Designing a minibinder against an HK97 gp10 family phage protein

The target is an HK97 gp10 family phage protein from Sphingomonadaceae.

Target sequence: MAFNPNALKSVSAVADLSKTGKRTARDVVLEAIKTQIALFNDPKKDGRRWFRSGASDTAFSIRYGNSALKLRGDETQLAVETKAFPEAMAYFADEIGKGVFDAQLDALEKARAARTDKMRETRKTKPKADKAAS

Starting binder: SMSREEIRRALEGARETVESAKRIVLAAMREAREQGMSPETQNRLASIMISLVLARANLSEAIRELQ

Modelled complex:
Amino acid sequence: MAFNPNALKSVSAVADLSKTGKRTARDVVLEAIKTQIALFNDPKKDGRRWFRSGASDTAFSIRYGNSALKLRGDETQLAVETKAFPEAMAYFADEIGKGVFDAQLDALEKARAARTDKMRETRKTKPKADKAAS
Amino acid sequence: SMSREEIRRALEGARETVESAKRIVLAAMREAREQGMSPETQNRLASIMISLVLARANLSEAIRELQ
């Protein structure tokens, strides 16, 4: 069955779809992990790194905004052989996608929402800049 | 036309396929690194891996909605 492009509608013309889709905290962290792997693969590329590499090992965190996830127990930093850093990131991406960190991400999302509401209250009508920065 | 349950089972099959693709892409990431492929190629593979993780998460959500 061939799709007819004339059936397409502008999103602005469909009331229940006119708002921009929301990114979950999970999606934000996953995109940031992709960025971190790109930074790892190009040492001269500009960007804030979640990792620092020594001679044989790379220490890292995984962050949502300015907050680090507890990756193993209470540990917010771990280390892996440098050559295995992309695989470690893929491992945690998979765990995040499966919901392993949802409780932490929900708490961080609520904390961000509460901070945004407080800022809106003190700043009166100033538009909030609540986009994920990473 | 498919019933709600038939759609759900089709999506469960799709999720299994995505899991298989993730394993293949992970192996490709390891191989590309070991062969010293360009940063552009290695980044492309990592991007594909993250996209598959997201697809699996969205499939899980859709499956839950169809229960």

All structures and binding outcomes here are computed predictions, not laboratory measurements.

1. Is K22M likely to make the binder stickier toward the target? Result: No, likely less sticky, so the starting design remains the incumbent, the best so far. K22, on the binder's first helix, forms a salt bridge with target D94, although it also lies near the positive target K98. With neutral methionine there, the binder cannot be placed reliably, which suggests that the charge helps position it.

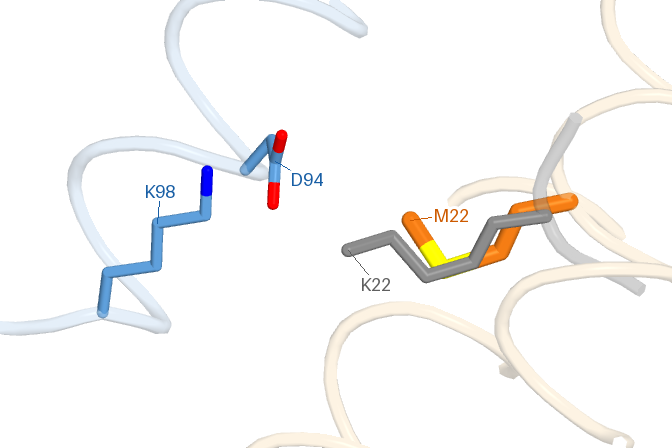
K22M beside target D94 and K98, with the old side chain in gray, the new one in orange and target residues in blue. The close-ups each come from a single predicted structure, whose polar contacts are dashed; the discussion ignores those that don't recur across predictions.

2. What is your call on R33L with A46S: keep, cut, or indifferent? Result: Cut; predicted binding worsens. R33, on the first helix, hydrogen-bonds to the backbone of target K83 and pairs with target E87. Leucine rests against target K83 and P86 but can make neither polar interaction. On the second helix, S46 meets target I37 as alanine did. Either change could be responsible.

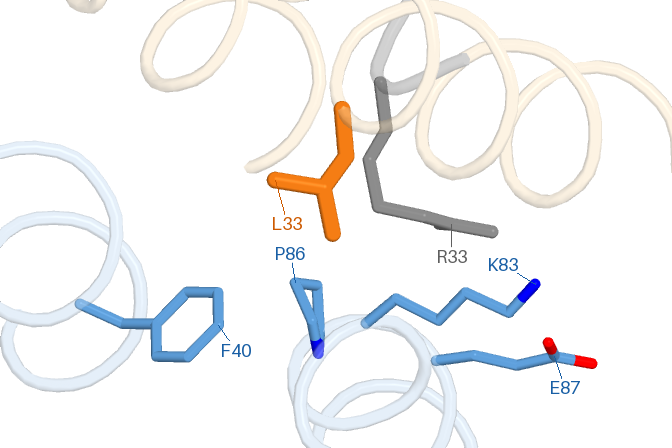
R33L with target F40, K83, P86 and E87.

3. Is M49S harmful or helpful? Result: Harmful, according to the prediction. At this second-helix position, methionine and serine both only graze target A90, so the direct contact explains little. Elsewhere, binder N43 trades its hydrogen bond to target N41 for one to the backbone of target A38.

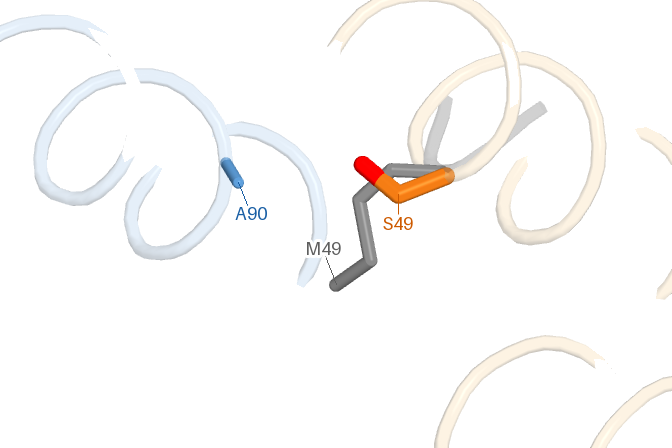
M49S with target A90.

4. Which tag fits the N43Y variant: better, worse, or tie? Result: Worse, as modelled. N43, on the second helix, lies against target A38 and hydrogen-bonds to target N41. Tyrosine touches target I37 and A38 but loses that bond, and the binder shifts, parting its A46 from target I37 and its I50 from target L30. The ring may be too bulky for this spot.

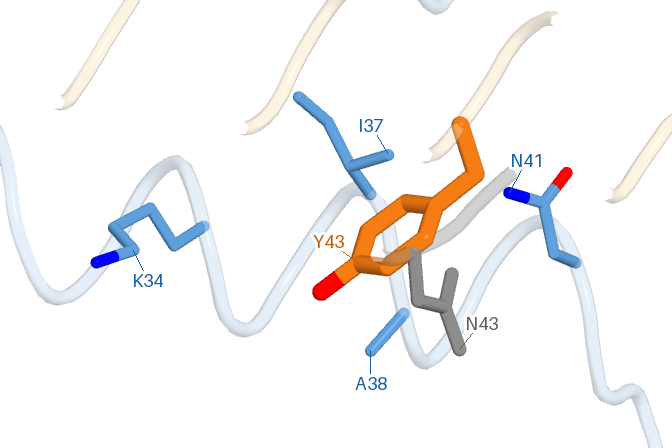
N43Y with target K34, I37, A38 and N41.

5. Is L54H likely to make the binder stickier? Result: Yes, likely stickier, and H54 joins the incumbent. Both side chains reach from the second helix to target D27 and L30, so the partners alone do not explain the gain. Plausibly, a polar ring able to donate a hydrogen bond is a better neighbor for the acidic D27 than leucine is.

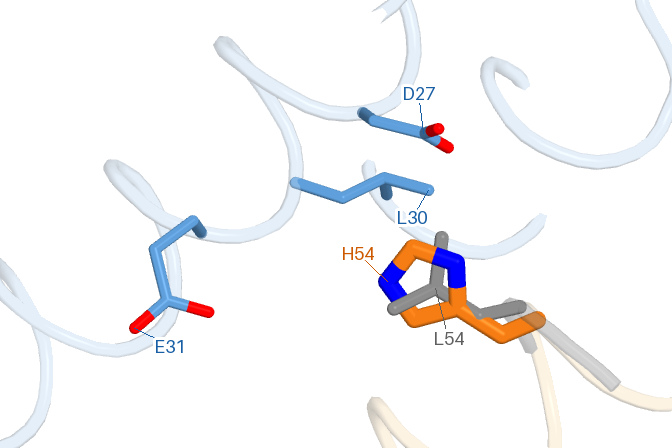
L54H with target D27, L30 and E31.

6. Keep, cut, or indifferent: where does N43W fall? Result: Cut; predicted binding worsens greatly. Tryptophan spreads over target I37, A38 and N41 without reproducing asparagine's hydrogen bond to N41. Binder L26 and R30 also lose their close fit against target E87. As with tyrosine, a large ring seems a poor exchange for a small, well-placed amide.

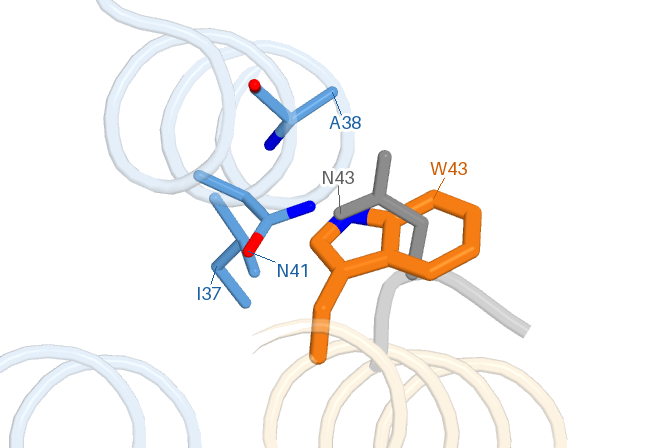
N43W with target I37, A38 and N41.

7. Is K22T harmful or helpful? Result: Very harmful, the prediction says. Threonine is short and uncharged, so the salt bridge to target D94 disappears and no consistent contact replaces it. Taken with K22M, this suggests that lysine's reach and positive charge are worth any repulsion from target K98.

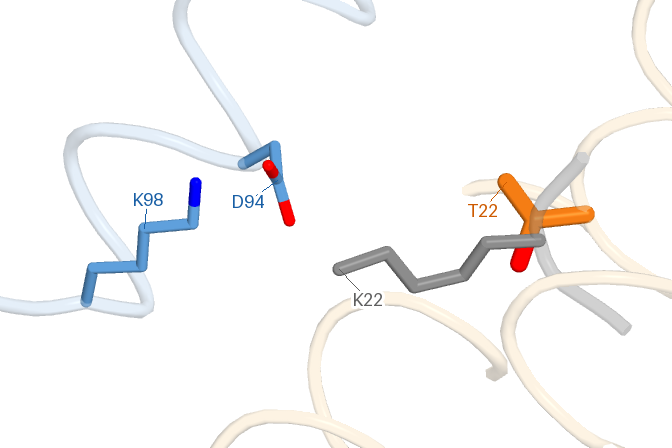
K22T with target D94 and K98.

8. Would you tag the R33Q variant better, worse, or tie? Result: A predicted tie, and the incumbent keeps R33. Glutamine still leans on target K83 and hydrogen-bonds to its backbone, but gives up the salt bridge to target E87. That bridge therefore looks dispensable, in contrast to the one made by binder K22.

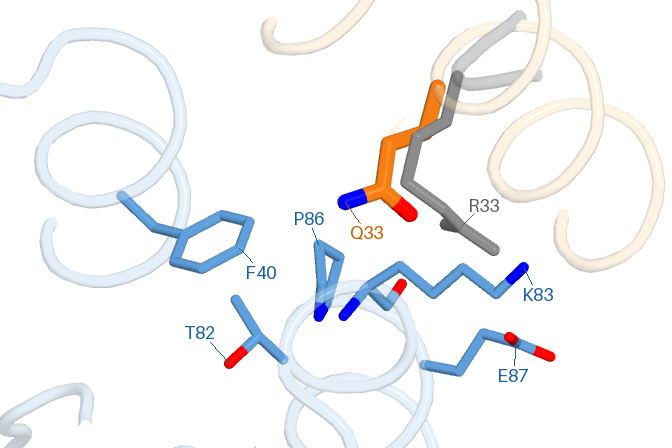
R33Q with target F40, K83, P86 and E87.

9. Is M29V likely to make the binder stickier? Result: No, likely far less sticky. In the incumbent, M29 extends from the first helix to target P86. Valine finds no lasting partner, and binder L26 loses touch with target E87 as well. The proline's nonpolar ring probably calls for a longer side chain, and valine's branching close to the backbone also suits a helix less well.

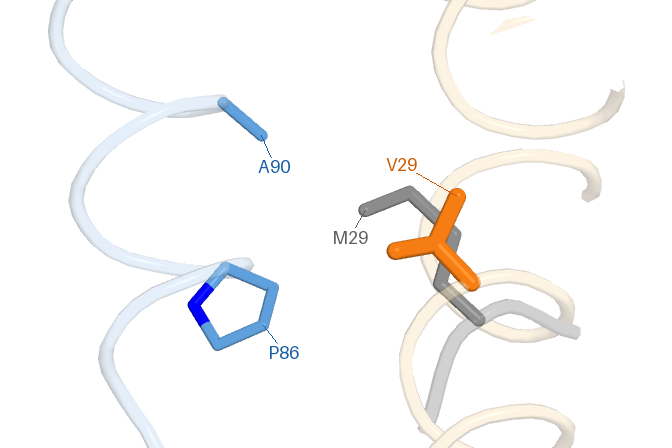
M29V with target P86 and A90.

10. What is your call on R33K: keep, cut, or indifferent? Result: Indifferent; computed binding is flat, so R33 stays. Lysine preserves the charge, yet it leaves target K83 and E87 and settles against target F40. Contact with that aromatic ring may make up for the lost polar interactions.

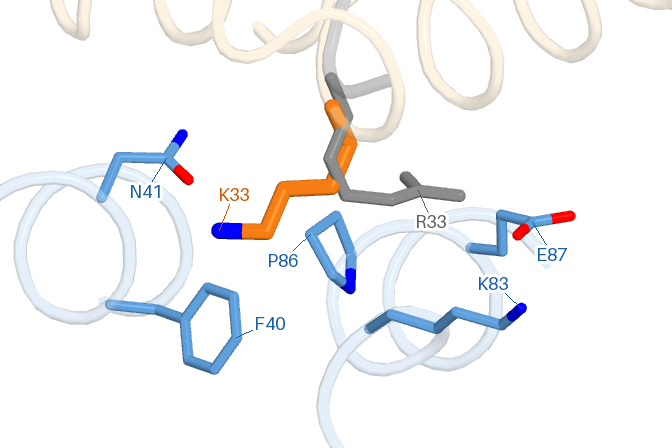
R33K with target F40, K83, P86 and E87.

11. Is M49Y harmful or helpful? Result: Helpful, as modelled, and the incumbent now carries Y49 alongside H54. Both methionine and tyrosine sit against target A90. Alanine's small side chain leaves room above it, which a broad ring may fill better. Binder E19 also gains a salt bridge to target K98, so some of the benefit could be indirect.

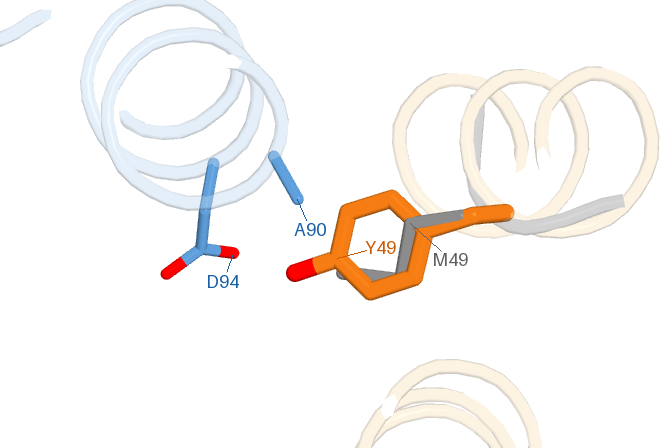
M49Y with target A90 and D94.

12. Better, worse, or tie: which describes R33Y with S47E? Result: Worse, by prediction. Y33 lies against target F40 and K83 but lacks arginine's hydrogen bond and salt bridge. On the second helix, E47 makes fuller contact with target K34 than serine did, though no salt bridge forms. Binder E19 loses its pairing with target K98, and binder I50 leaves target L30. The loss cannot be assigned to either change alone.

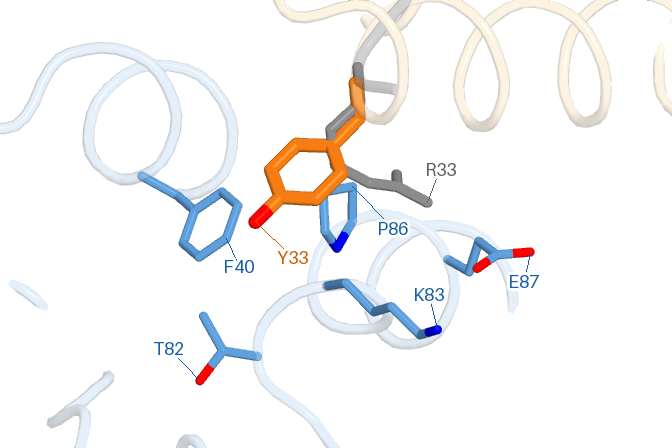
R33Y with target F40, K83, P86 and E87.

13. Is Y49R likely to make the binder stickier? Result: No, likely less sticky. Arginine keeps the contact with target A90 and adds a salt bridge to target D94, while the bridge between binder E19 and target K98 vanishes. Since binder K22 already pairs with target D94, another positive charge there may add too little to repay the loss of the ring.

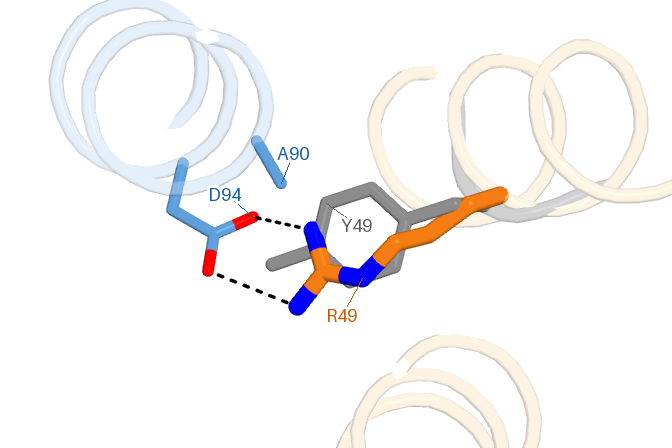
Y49R with target A90 and D94.

14. Keep, cut, or indifferent: what about Y49V? Result: Cut; expected binding falls sharply. Valine only brushes target A90, and binder E19 and R56 lose their salt bridge and close contact, respectively, with target K98. With serine and arginine also losing here, the position seems to favor a large, uncharged side chain.

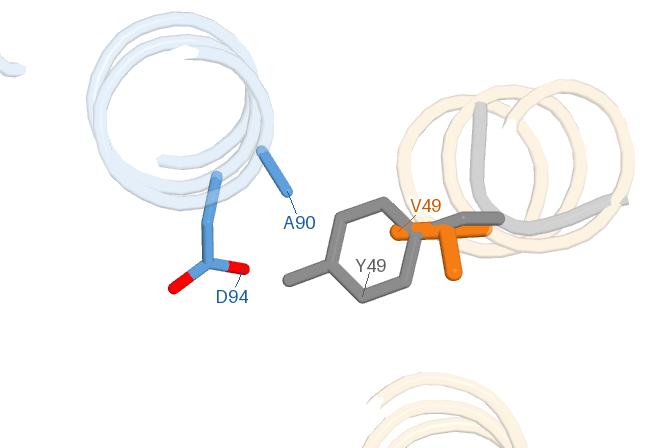
Y49V with target A90 and D94.

15. Is Q42Y with N43T harmful or helpful? Result: Predicted to be very harmful. On the second helix, Q42 just skims target N41, whereas Y42 turns to target P86. T43 touches target I37 and N41 but lacks asparagine's hydrogen bond to N41. That missing bond echoes the other replacements of binder N43, although this variant cannot separate its cost from that of Y42.

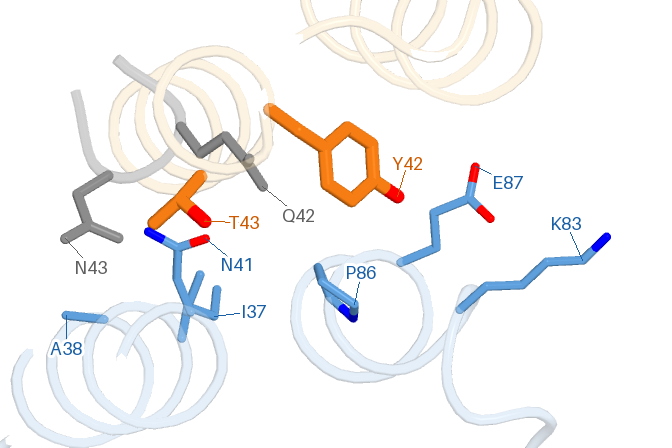
Q42Y and N43T with target I37, A38, N41 and P86.

16. Which tag fits the R33E variant: better, worse, or tie? Result: Worse, as computed. Glutamate loses both the backbone hydrogen bond to target K83 and the bridge to target E87, retaining only a faint touch on K83. Because neutral glutamine is tolerated, the likelier problems are repulsion from target E87 and the lack of any substitute contact.

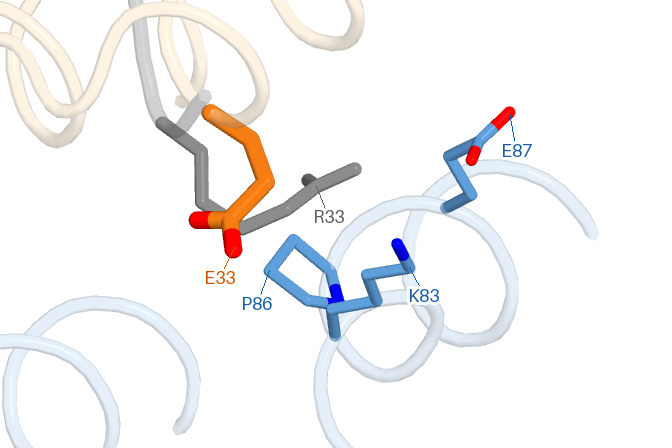
R33E with target K83, P86 and E87.

17. Is E19L with I50W likely to make the binder stickier? Result: No, likely far less sticky. In the incumbent, E19 on the first helix pairs with target K98, and I50 on the second nestles against target L30 and K34. The variant has no dependable bound arrangement, so its contacts cannot be read. Crowding by tryptophan, loss of the salt bridge, or both could be the cause.

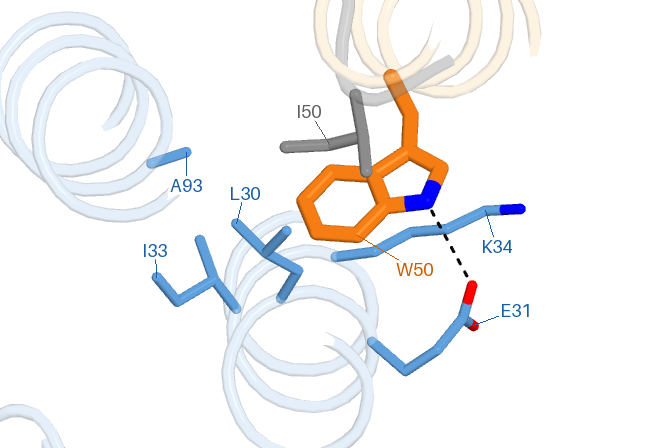
I50W with target L30, E31, I33, K34 and A93.

18. What is your call on R33M with Q42R: keep, cut, or indifferent? Result: Keep; predicted binding improves, and both changes enter the incumbent. M33 exchanges arginine's polar interactions for a fit against target F40, K83 and P86, whose hydrocarbon surfaces should suit a flexible, nonpolar chain. R42 presses against target N41 and hydrogen-bonds to it, where glutamine hardly reached. Binder M29 also regains target P86, and binder P39 regains target N41. Both changes look useful, but neither is tested alone.

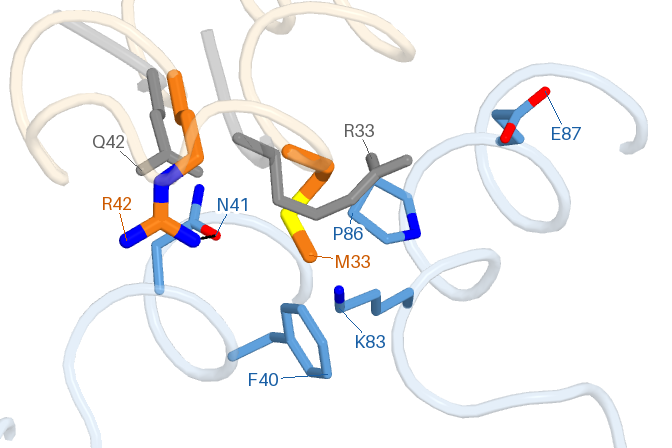
R33M and Q42R with target F40, N41, K83, P86 and E87.

19. Is E19S with H54K harmful or helpful? Result: Neither, according to the prediction, and the incumbent stands. S19 drops the salt bridge to target K98 but also removes a negative charge near target D94. H54, which in the incumbent hydrogen-bonds to target D27, gives way to a lysine that keeps target L30 and pairs with target E31. The changes may each be neutral, or they may cancel.

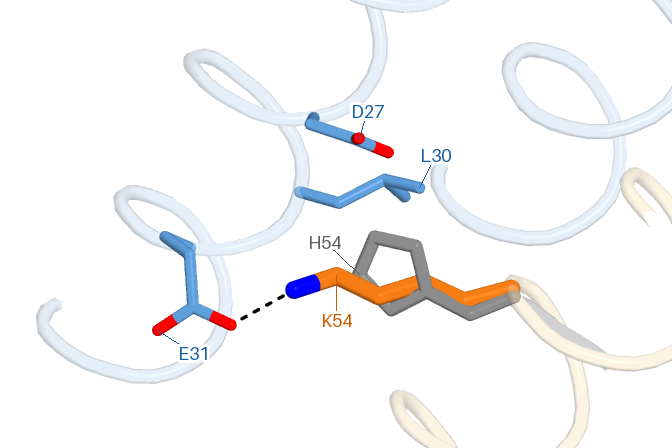
H54K with target D27, L30 and E31.

The best design overall is variant 18, which carries R33M, Q42R, M49Y and L54H. It has a confidently modelled interface and is predicted to bind far better than the start.

Final binder: SMSREEIRRALEGARETVESAKRIVLAAMREAMEQGMSPETRNRLASIYISLVHARANLSEAIRELQ

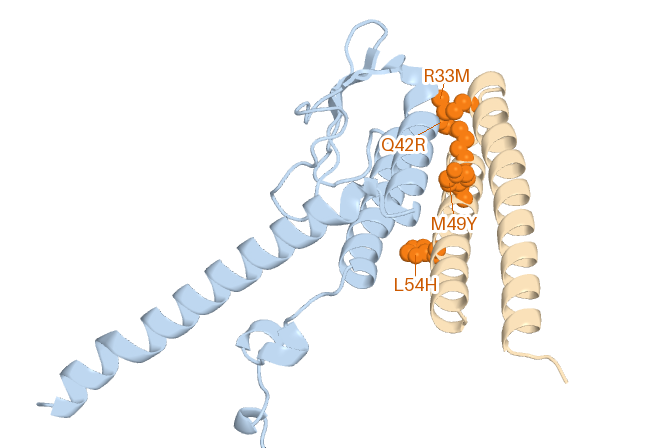
The final complex, with the target in pale blue, the binder in pale orange and the side chains that differ from the start as orange spheres.

On the binder's first helix, the predictions favor lysine at 22 to pair with target D94, and a long nonpolar side chain at 29 to reach target P86. Binder L26 and R30 meet target E87, though neither is varied. Position 33 is more forgiving: arginine, glutamine and lysine fare alike, and methionine against target F40, K83 and P86 does better when accompanied by arginine at 42, which bonds to target N41.

On the second helix, they favor asparagine at 43 for its hydrogen bond to target N41, tyrosine at 49 over target A90, and a polar side chain such as histidine at 54, beside target D27. Binder A46, I50 and V53 supply nonpolar contact with target I37, L30 and A93, although none is tested on its own.

The predictions argue against neutral replacements at 22, valine at 29, negative charge at 33, bulky rings at 43, and small or positive side chains at 49. They also disfavor the pairs R33L with A46S, R33Y with S47E, Q42Y with N43T, and E19L with I50W. Against this target, an extra salt bridge is no guarantee of better predicted binding when it displaces a side chain that already fits.